# Tuning a minibinder against a NUMOD4 domain-containing protein

The starting design is an 82-residue, four-helix minibinder that lies across a broad, largely basic face of a NUMOD4 domain-containing protein from Bacteroides fragilis.

Target: MQEIWKPIPGCPDYWLSDLGRFKRILKNGKDKFLDTSRGVVITHVNGIETRWRLGKLLYSLFNDIAYDRLENVFIQGSSLKDLKVWDSQSFLEMARKKSYRRYDRQTVETYQREIYQDLSILMVAWDTGEISPVCARIEYYRKDVLDRCSKRFQLGDSALNELWSAARGILIDHIINRDRNVNGFRGWLLTTMKHLIYQRRDAIKKYRSFDDRKNYTLFIEGED

Starting binder: DDDDDDDDLFDALDEIARRPYYSDSDFFEELFEFFAEHPSLSAFFAVASVMALWALKNGDKKKLDEVQKIIDRMQEALIKDD

Computed backbone of the complex, before any changes:
Amino acid sequence: MQEIWKPIPGCPDYWLSDLGRFKRILKNGKDKFLDTSRGVVITHVNGIETRWRLGKLLYSLFNDIAYDRLENVFIQGSSLKDLKVWDSQSFLEMARKKSYRRYDRQTVETYQREIYQDLSILMVAWDTGEISPVCARIEYYRKDVLDRCSKRFQLGDSALNELWSAARGILIDHIINRDRNVNGFRGWLLTTMKHLIYQRRDAIKKYRSFDDRKNYTLFIEGED
Amino acid sequence: DDDDDDDDLFDALDEIARRPYYSDSDFFEELFEFFAEHPSLSAFFAVASVMALWALKNGDKKKLDEVQKIIDRMQEALIKDD
């Protein structure tokens, strides 16, 4: 059976096959094959980049269903014959099986409320330029974040407070510069503290490994 | 108190949040699928924050209600059995 190619809606130069191959037809008539390995199809038309989900696009094109009619469906696969359609409940069951840990409902709902509270404070800070409420909210998390880091990494208070000051400064800088999507303070602070702690431990480990092994100093210095 | 082994979590979600998807449905499906592949309290917190910020920036109560339903469904995957 011959491979079947169909154009992507609104993108006449971009074609997708029933085998999951993706191509653009160049001005000279030649085909340029494009990557789909991340399960996405990317088109550039009139200076506008658009990201399409591969499984949805295959299903849409080869079943004559409008792409935008496929809502709240999860279609996975890399070719037409390999497509599997999942509902959100099936994905939640998979997530539940993969989940390392279970939580009390009150715990998760508390974190959800924190998300909205953090975002409300952040949006006001962006609208008004007032950073003091953000600083106060970050301090609200300090005890819990440091207690969790202390328990997990067994660092002394002096080291933890030093790293806290660094983590707080990094978060405030991102909020002021708007150069990252800071979407919730607790999770961001915990992740940043973890990264800073590992950087500190890696620096100590590299320093001690240098002491223990005589002639790899030149190797370490060469890896700047 | 949790497992925070997802070192690249915020970077991956920041990349998803910046990309121009064909539709809002594609955006939320990608985020939902990301959570389902990486289920943890940290992933829930991060993904839910991206969804909530999107909803608040759009200012539409209907969209906020729809986002909240998705967030509620995700959290059910982490809740202890009765």
């Amino acid at each position: 059976m011959q491979e079947i190619w169909k154009p992507i809606p609104g993108c006449p130069d971009y074609w997708l096959s029933d085998l999951g191959r993706f191509k653009r037809i160049l001005k000279n008539g030649k085909d340029k094959f494009l990557d789909t390995s991340r399960g996405v199809v990317i088109t550039h038309v009139n200076g506008i980049e658009t990201r399409w989900r591969l499984g949805k696009l295959l299903y849409s094109l080869f079943n004559d269903i409008a792409y935008d009619r496929l809502e709240n469906v999860f279609i996975q696969g890399s070719s037409l014959k390999d497509l599997k359609v999942w509902d959100s409940q099936s994905f939640l069951e998979m997530a539940r099986k993969k989940s390392y840990r279970r939580y009390d409902r009150q715990t998760v709902e508390t974190y959800q409320r924190e998300i909205y509270q953090d975002l409300s404070i952040l949006m006001v800070a962006w609208d008004t330029g007032e950073i003091s409420p953000v600083c106060a909210r970050i301090e609200y998390y300090r005890k819990d974040v440091l207690d969790r880091c202390s328990k997990r990494f067994q660092l002394g208070d002096s080291a933890l407070n030093e790293l806290w000051s660094a983590a707080r400064g990094i978060l405030i800088d991102h909020i002021i510069n708007r150069d990252r999507n800071v979407n919730g303070f607790r999770g961001w602070l915990l992740t940043t503290m973890k990264h800073l702690i590992y950087q500190r431990r890696d620096a100590i480990k590299k320093y001690r490994s240098f002491d223990d092994r005589k002639n790899y100093t030149l190797f370490i210095e060469g890896e700047d | 108190d949790d497992d925070d082994d997802d070192d690249d979590l915020f970077d991956a979600l920041d990349e998803i949040a910046r990309r121009p998807y064909y539709s809002d449905s594609d955006f939320f499906e990608e985020l939902f699928e990301f959570f389902a592949e990486h289920p943890s309290l940290s992933a829930f917190f991060a993904v839910a924050s991206v969804m909530a910020l999107w909803a608040l920036k759009n200012g539409d109560k209907k969209k906020l209600d729809e986002v909240q339903k998705i967030i509620d469904r995700m959290q059910e995957a982490l809740i202890k059995d009765d």

The binder's P20–Y22 loop pairs its backbone with the target strand at R51. Helix 2 presents acidic side chains to target R53 and K56, helix 3 covers a hydrophobic stretch from target Y111 to M123, and helix 4 and the tail reach target Q112, R96 and Y103.

The structures and binding effects here, however plausible, are computed rather than measured. Each round applies changes to the best design so far, the incumbent.

## Round 1: D5->W/E37->R

With D5->W/E37->R, predicted binding stays put. Binder D5 only grazes target K194, whereas the tryptophan rests against R152, F153, L190 and K194. Binder position 37 stays peripheral to target Q76 and K98 with either charge. The added packing brings no net benefit, so the incumbent stays.

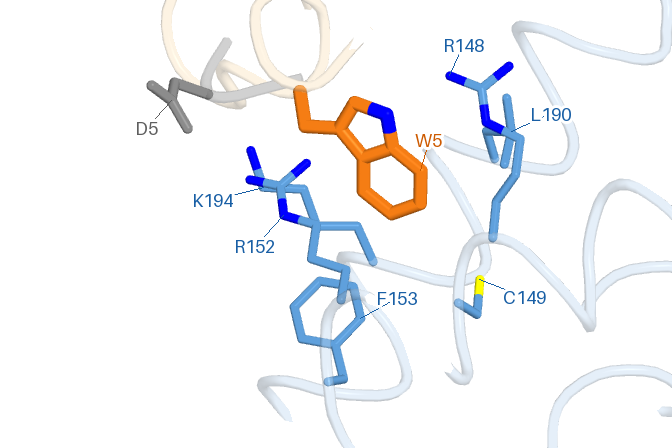
D5->W near target R152, F153, L190 and K194, with the old side chain gray, the new one orange and target residues blue. The close-ups each come from a single predicted structure, whose polar contacts are dashed; a bond that most other predictions lack is treated as absent in the text.

## Round 2: D6->N/E29->L/Q68->I

Carrying D6->N/E29->L/Q68->I, the binder is predicted to be weaker than the incumbent. In helix 2, leucine keeps E29's packing against target R53 and F74, but loses the salt bridges to R53 and K56 and the hydrogen bond to N72's backbone. In helix 4, isoleucine cannot make Q68's hydrogen bonds to target Q112 and Y116. Binder position 6 is marginal throughout. Either loss of polar contacts could explain the decline, and the changes are dropped.

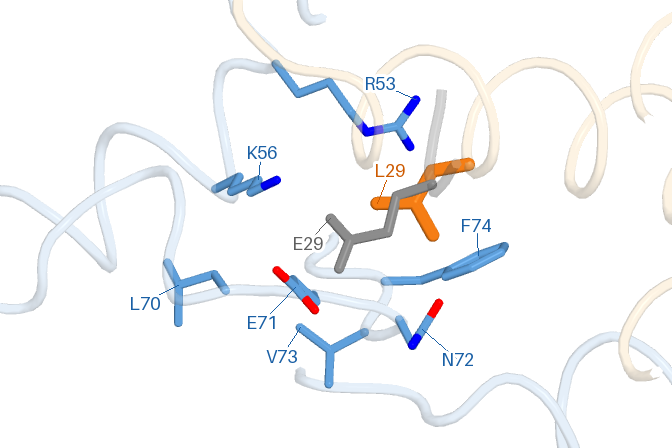
E29->L among target R53, K56, N72, V73 and F74.

## Round 3: P20->M/Y22->E/I71->L

The modelled effect of P20->M/Y22->E/I71->L is sharply reduced target engagement. Binder P20 and Y22 both pair with target R51's backbone, and the tyrosine ring nestles among target T50, W52, Y67 and D68. Neither replacement keeps a stable contact, and binder Y21 lets go of target R51 too. Binder L71 also makes lighter contact with target Q112 than isoleucine does. The detached loop is the likeliest cause, though no single change is isolated. The incumbent stays.

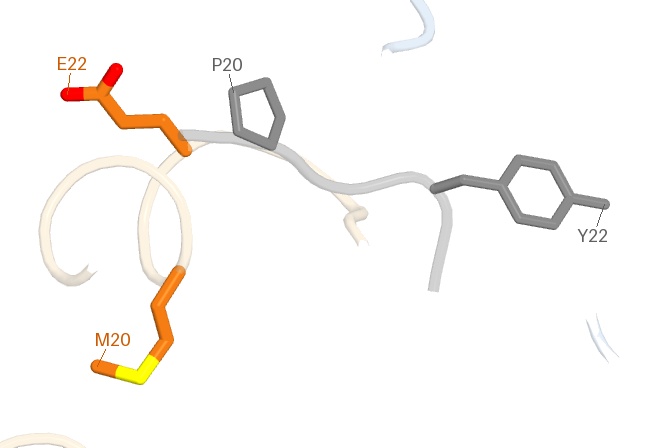
Y22->E and P20->M, with the old binder laid onto the new pose and no target residue near enough to draw.

## Round 4: P20->F/Y21->F/S49->V

Judged against the incumbent, the P20->F/Y21->F/S49->V variant's predicted hold is far looser. Binder F20 merely brushes target R51, F21 disengages, and the unchanged Y22 loses its backbone pairing. On helix 3, valine trades serine's hydrogen bond to target N183 for wider packing around I115, N183 and G184. Both variants lacking P20 lose the loop pairing, suggesting that proline's rigid ring helps set the loop's shape. Nothing is kept.

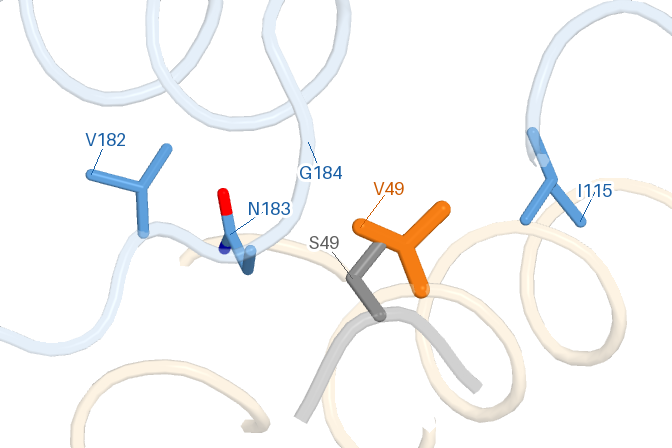
S49->V beside target I115, V182, N183 and G184.

## Round 5: F32->Y/E76->T/D81->Q

Next comes F32->Y/E76->T/D81->Q, and the result is expected to bind about as tightly as the incumbent. Binder Y32 preserves the packing against target F74, F91 and L92, and adds a hydrogen bond to S88's backbone. Binder positions 76 and 81 lose salt bridges to target R105 and R96 respectively, though both still touch R96. Gains and losses may cancel, or all be small. The incumbent stands.

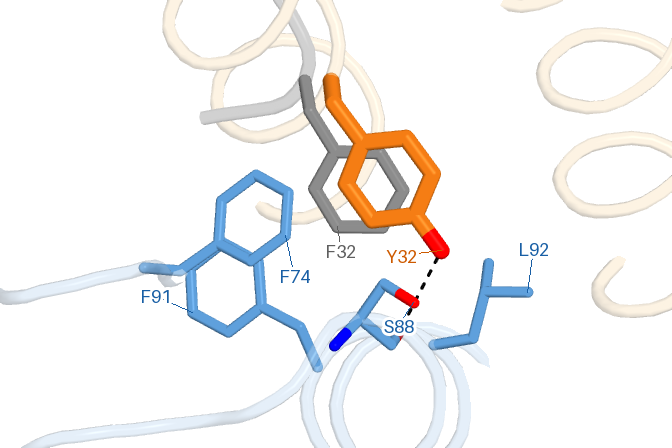
F32->Y among target F74, S88, F91 and L92.

## Round 6: D14->N/I71->V

D14->N/I71->V has a neutral influence on computed binding. In helix 1, position 14 only skims target N181 before and after. The smaller valine at binder 71 still reaches target Q112, so isoleucine's extra carbon looks dispensable. The hydrogen bond to Q112 passes from binder Q68 to D72. Neither change carries forward.

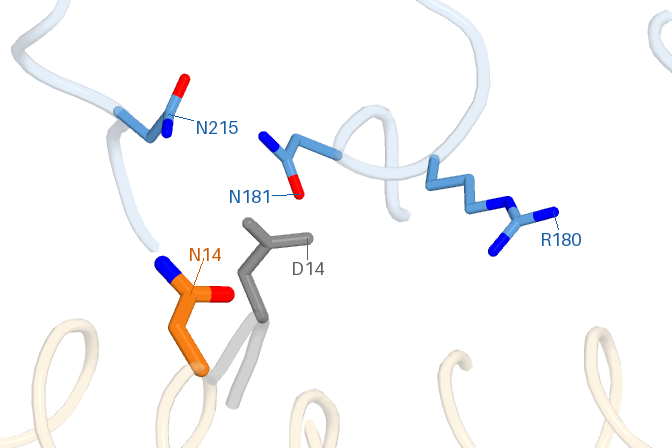
D14->N near target R180, N181 and N215.

## Round 7: D6->F/R73->K/I79->T

With D6->F/R73->K/I79->T, predicted binding holds level. Lysine reproduces binder R73's hydrogen bond to target S88 and its packing against L92. In the tail, T79 retains target R96 and R105 but loses V108, while binder F6 finds no lasting partner. With most contacts conserved, a tie is unsurprising, and the incumbent remains.

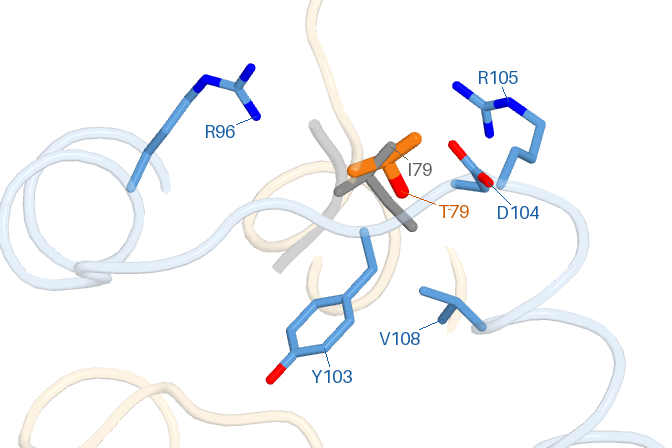
I79->T beside target R96, R105 and V108.

## Round 8: A36->G/A77->K

Carrying A36->G/A77->K, the design is predicted to bind far more weakly. In the incumbent, these alanines sit against target F91 and R96 respectively. The variant cannot be placed reliably, so there are no new contacts to interpret. Glycine may destabilize helix 2, and lysine may bring unwelcome bulk and charge next to target R96, but both ideas are conjecture. The pair is discarded.

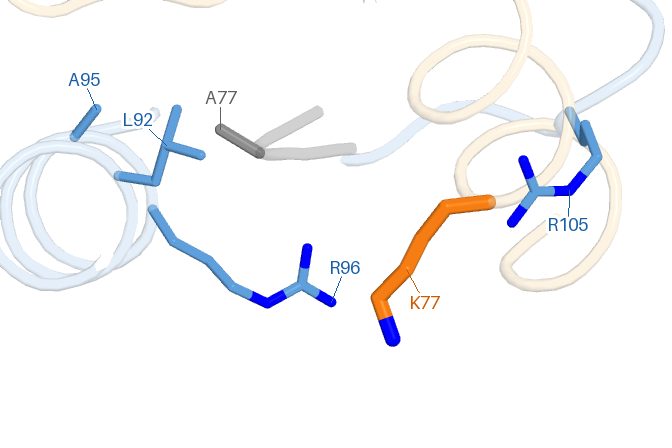
A77->K laid onto the earlier design's pose, near target L92, A95, R96 and R105.

## Round 9: D26->A/V50->A

Under D26->A/V50->A, modelled target engagement falls steeply. Binder D26, in helix 2, forms a salt bridge with target K56, hydrogen-bonds to Y67 and leans on R53. Alanine does none of this, and the neighbouring binder loop loses contacts with target R51. Binder position 50 only brushes the region around target N183 either way, making position 26 the stronger suspect. The incumbent stays.

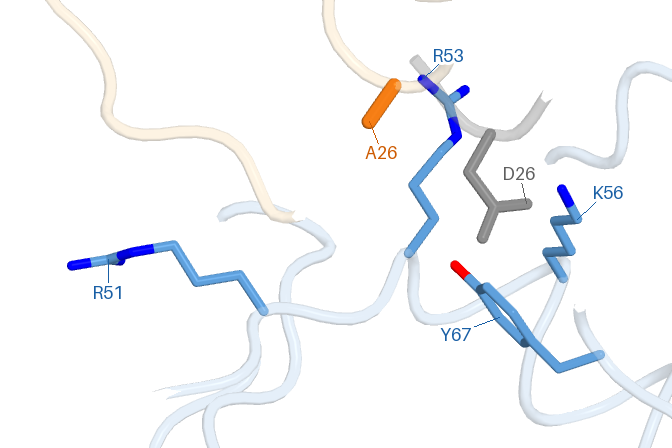
D26->A near target R51, R53, K56 and Y67.

## Round 10: E30->M/K57->Q

Against the incumbent, the predicted hold of E30->M/K57->Q is neither firmer nor looser. Methionine replaces binder E30's salt bridge to target R53 with packing against V40 and R53, apparently a fair trade. Binder position 57 hardly reaches target W126 in either form. Neither change is adopted.

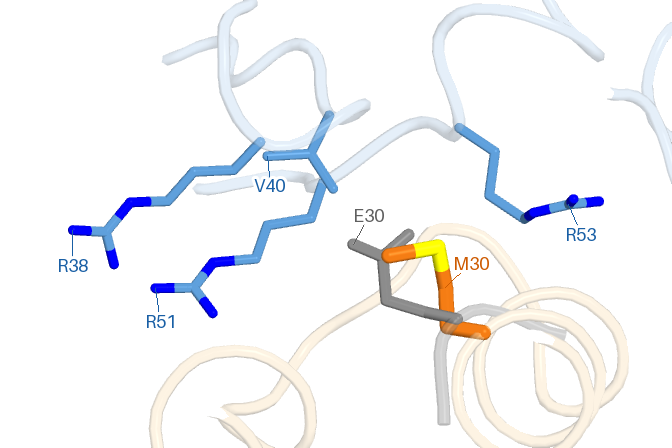
E30->M beside target R38, V40, R51 and R53.

## Round 11: Y21->H/Q75->R

This round tests Y21->H/Q75->R, and the computed binding matches the incumbent's. Binder H21 has only a faint contact with target R51, where tyrosine packs and hydrogen-bonds. Binder R75 keeps glutamine's contacts with target V108 and Q112 and adds a salt bridge to E109, but approaches the like-charged R105, which may offset the gain. The incumbent is unchanged.

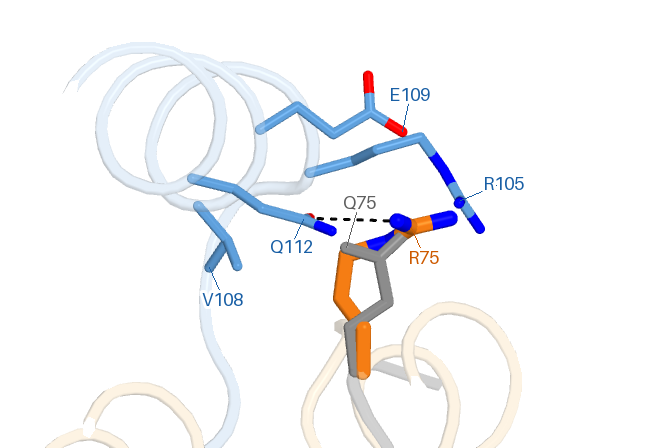
Q75->R among target R105, V108, E109 and Q112.

## Round 12: F32->Y/L56->T/I79->Y

F32->Y/L56->T/I79->Y neither favors nor disfavors predicted binding. Binder Y32 again sits against target F74 and F91. Threonine at binder 56 keeps target M123 but loses L119, and the tail's Y79 makes the same contacts as isoleucine with target R96, R105 and V108. Together with round 7, this suggests position 79 accepts quite different side chains. The incumbent carries on.

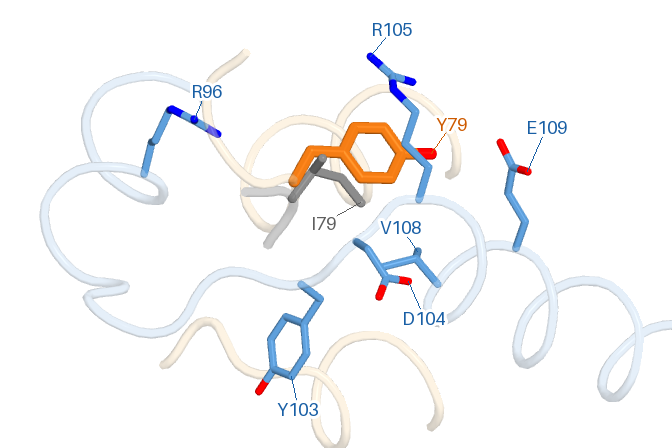
I79->Y near target R96, R105, V108 and E109.

## Round 13: D14->E/F45->E

With D14->E/F45->E, predicted binding goes up. One methylene longer than aspartate, binder E14 turns a glancing contact with target R180 into a salt bridge and also lies against W188. On helix 3, E45 retains phenylalanine's packing against target Y111, I115 and R186 and adds a salt bridge to R186, despite the nearby acidic E114.

Glutamate plausibly suits both sites because its carbon stem can pack while its tip pairs with arginine. The credit cannot be divided between the changes, and both enter the new incumbent.

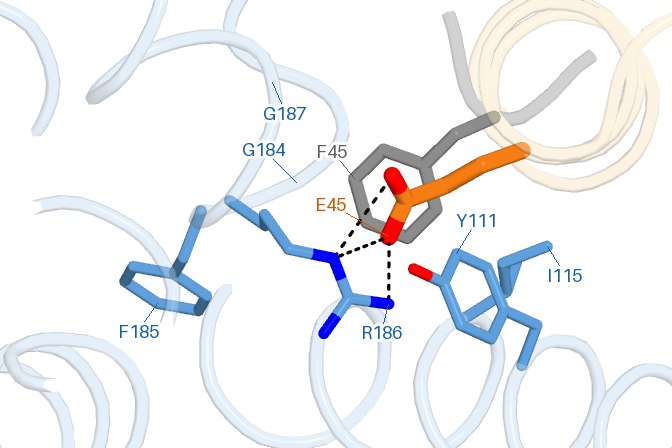
F45->E beside target Y111, I115 and R186.

## Round 14: D26->T/E76->V/K80->Y

Carrying D26->T/E76->V/K80->Y, the binder is expected to be about as strong as the incumbent. Binder T26 loses the salt bridge to target K56 but, unlike alanine in round 9, keeps the R53 packing and Y67 hydrogen bond. Those may matter more than the charge. Binder V76 and Y80 give up salt bridges yet preserve backbone hydrogen bonds to target R96 and Y103 respectively. The round 13 design stays.

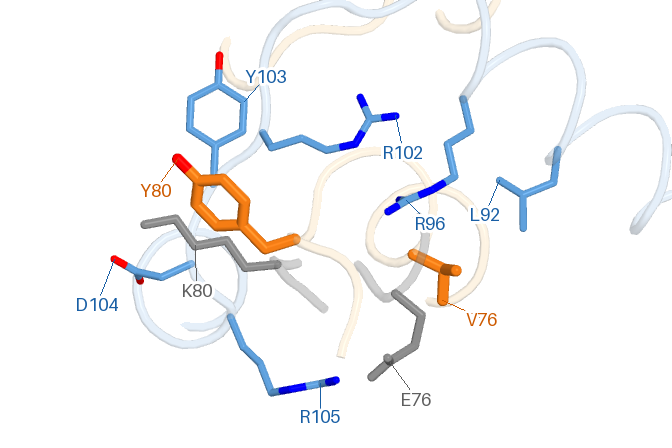
K80->Y and E76->V near target R96, R102, Y103, D104 and R105.

## Round 15: D7->E/E15->G

Modelled target engagement with D7->E/E15->G is comparable to the incumbent's. In the binder's leading loop, D7 forms a salt bridge with target R152 and contacts K194, whereas E7 rests on target T191 instead. Glycine removes binder E15's slight contact with target R51. The lost contacts appear to contribute little, and the changes are not kept.

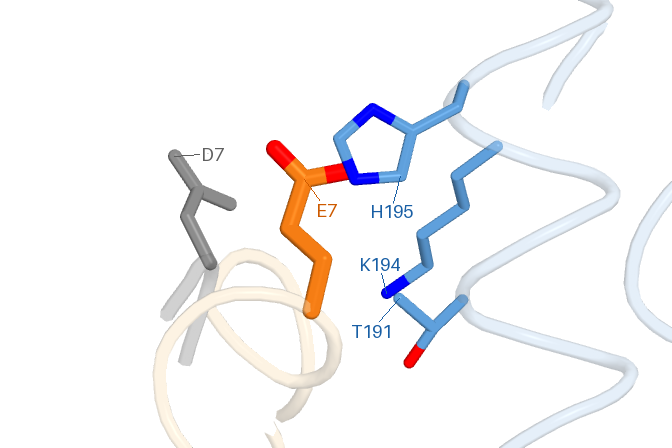
D7->E near target T191, K194 and H195, with the old binder laid onto the new pose.

## Round 16: Y21->H/K57->R/I70->Y

Judged against the incumbent, Y21->H/K57->R/I70->Y has a firmer predicted hold. Binder I70, on helix 4, has no stable target partner, but the longer, polar tyrosine hydrogen-bonds to target N72. Binder H21 still lies against target R51, and binder R57 remains at the fringe of target W126. Elsewhere, binder E30 switches its salt bridge from target R53 to R51. The new hydrogen bond is an appealing explanation, but it is not tested alone. All three changes join the incumbent.

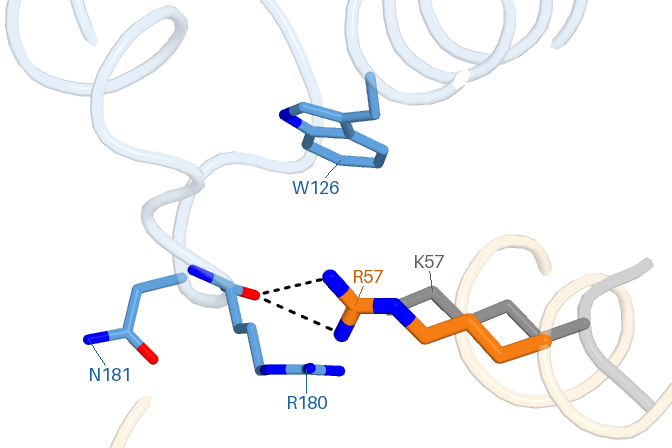
K57->R near target W126, R180 and N181.

## Round 17: A36->V/D72->N/E76->D

Here the variant is A36->V/D72->N/E76->D, and it is predicted to bind as tightly as the incumbent. Valine keeps alanine's contact with target F91 and adds A95, so there seems to be room for modest bulk. Binder position 72 stays off the target, while the shorter D76 loses target L92 but keeps its backbone bond to R96. The incumbent stays.

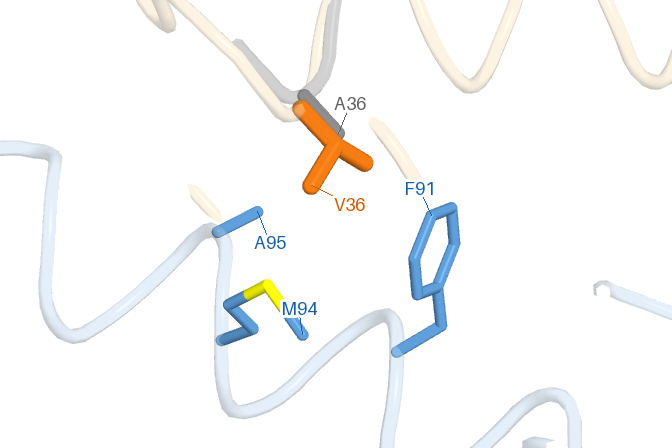
A36->V beside target F91, M94 and A95.

## What this target wants

The best design is the one from round 16. It carries D14->E/Y21->H/F45->E/K57->R/I70->Y and is predicted to bind far better than the start, with a confidently modelled interface.

Final binder: DDDDDDDDLFDALEEIARRPHYSDSDFFEELFEFFAEHPSLSAFEAVASVMALWALRNGDKKKLDEVQKYIDRMQEALIKDD

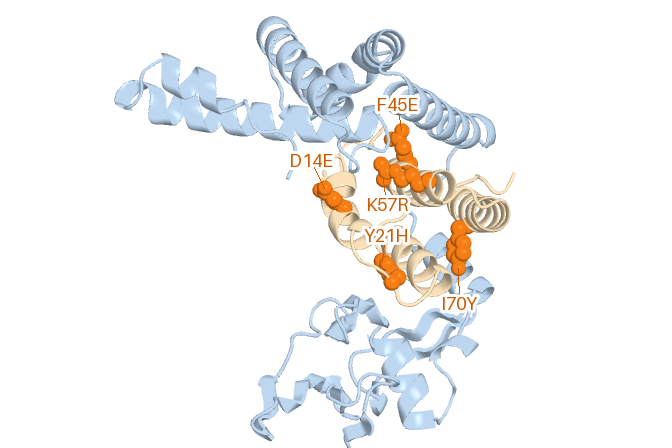
The final complex, with the target pale blue, the binder pale orange and side chains that differ from the start as orange spheres.

The predictions favor keeping the binder loop paired with target R51, with proline at 20 and tyrosine at 22. Position 21 accepts histidine. On helix 2, they favor a side chain at 26 that hydrogen-bonds to target Y67 (aspartate or threonine), probably an acid at 29 facing target R53 and K56, and alanine or valine at 36. Either phenylalanine or tyrosine serves at 32.

The predicted gains come with polar groups long enough to reach a partner: glutamates at binder 14 and 45, and tyrosine at 70 near target N72. None is tested alone, and while E45's salt bridge to target R186 persists in the final model, E14's to target R180 is no longer evident.

The models argue against combinations that detach the loop, strip the polar contacts from binder 26 or from 29 and 68, or pair glycine at 36 with lysine at 77. Binder positions 76, 79 and 80 are more forgiving, probably because their backbone hydrogen bonds survive a change of side chain.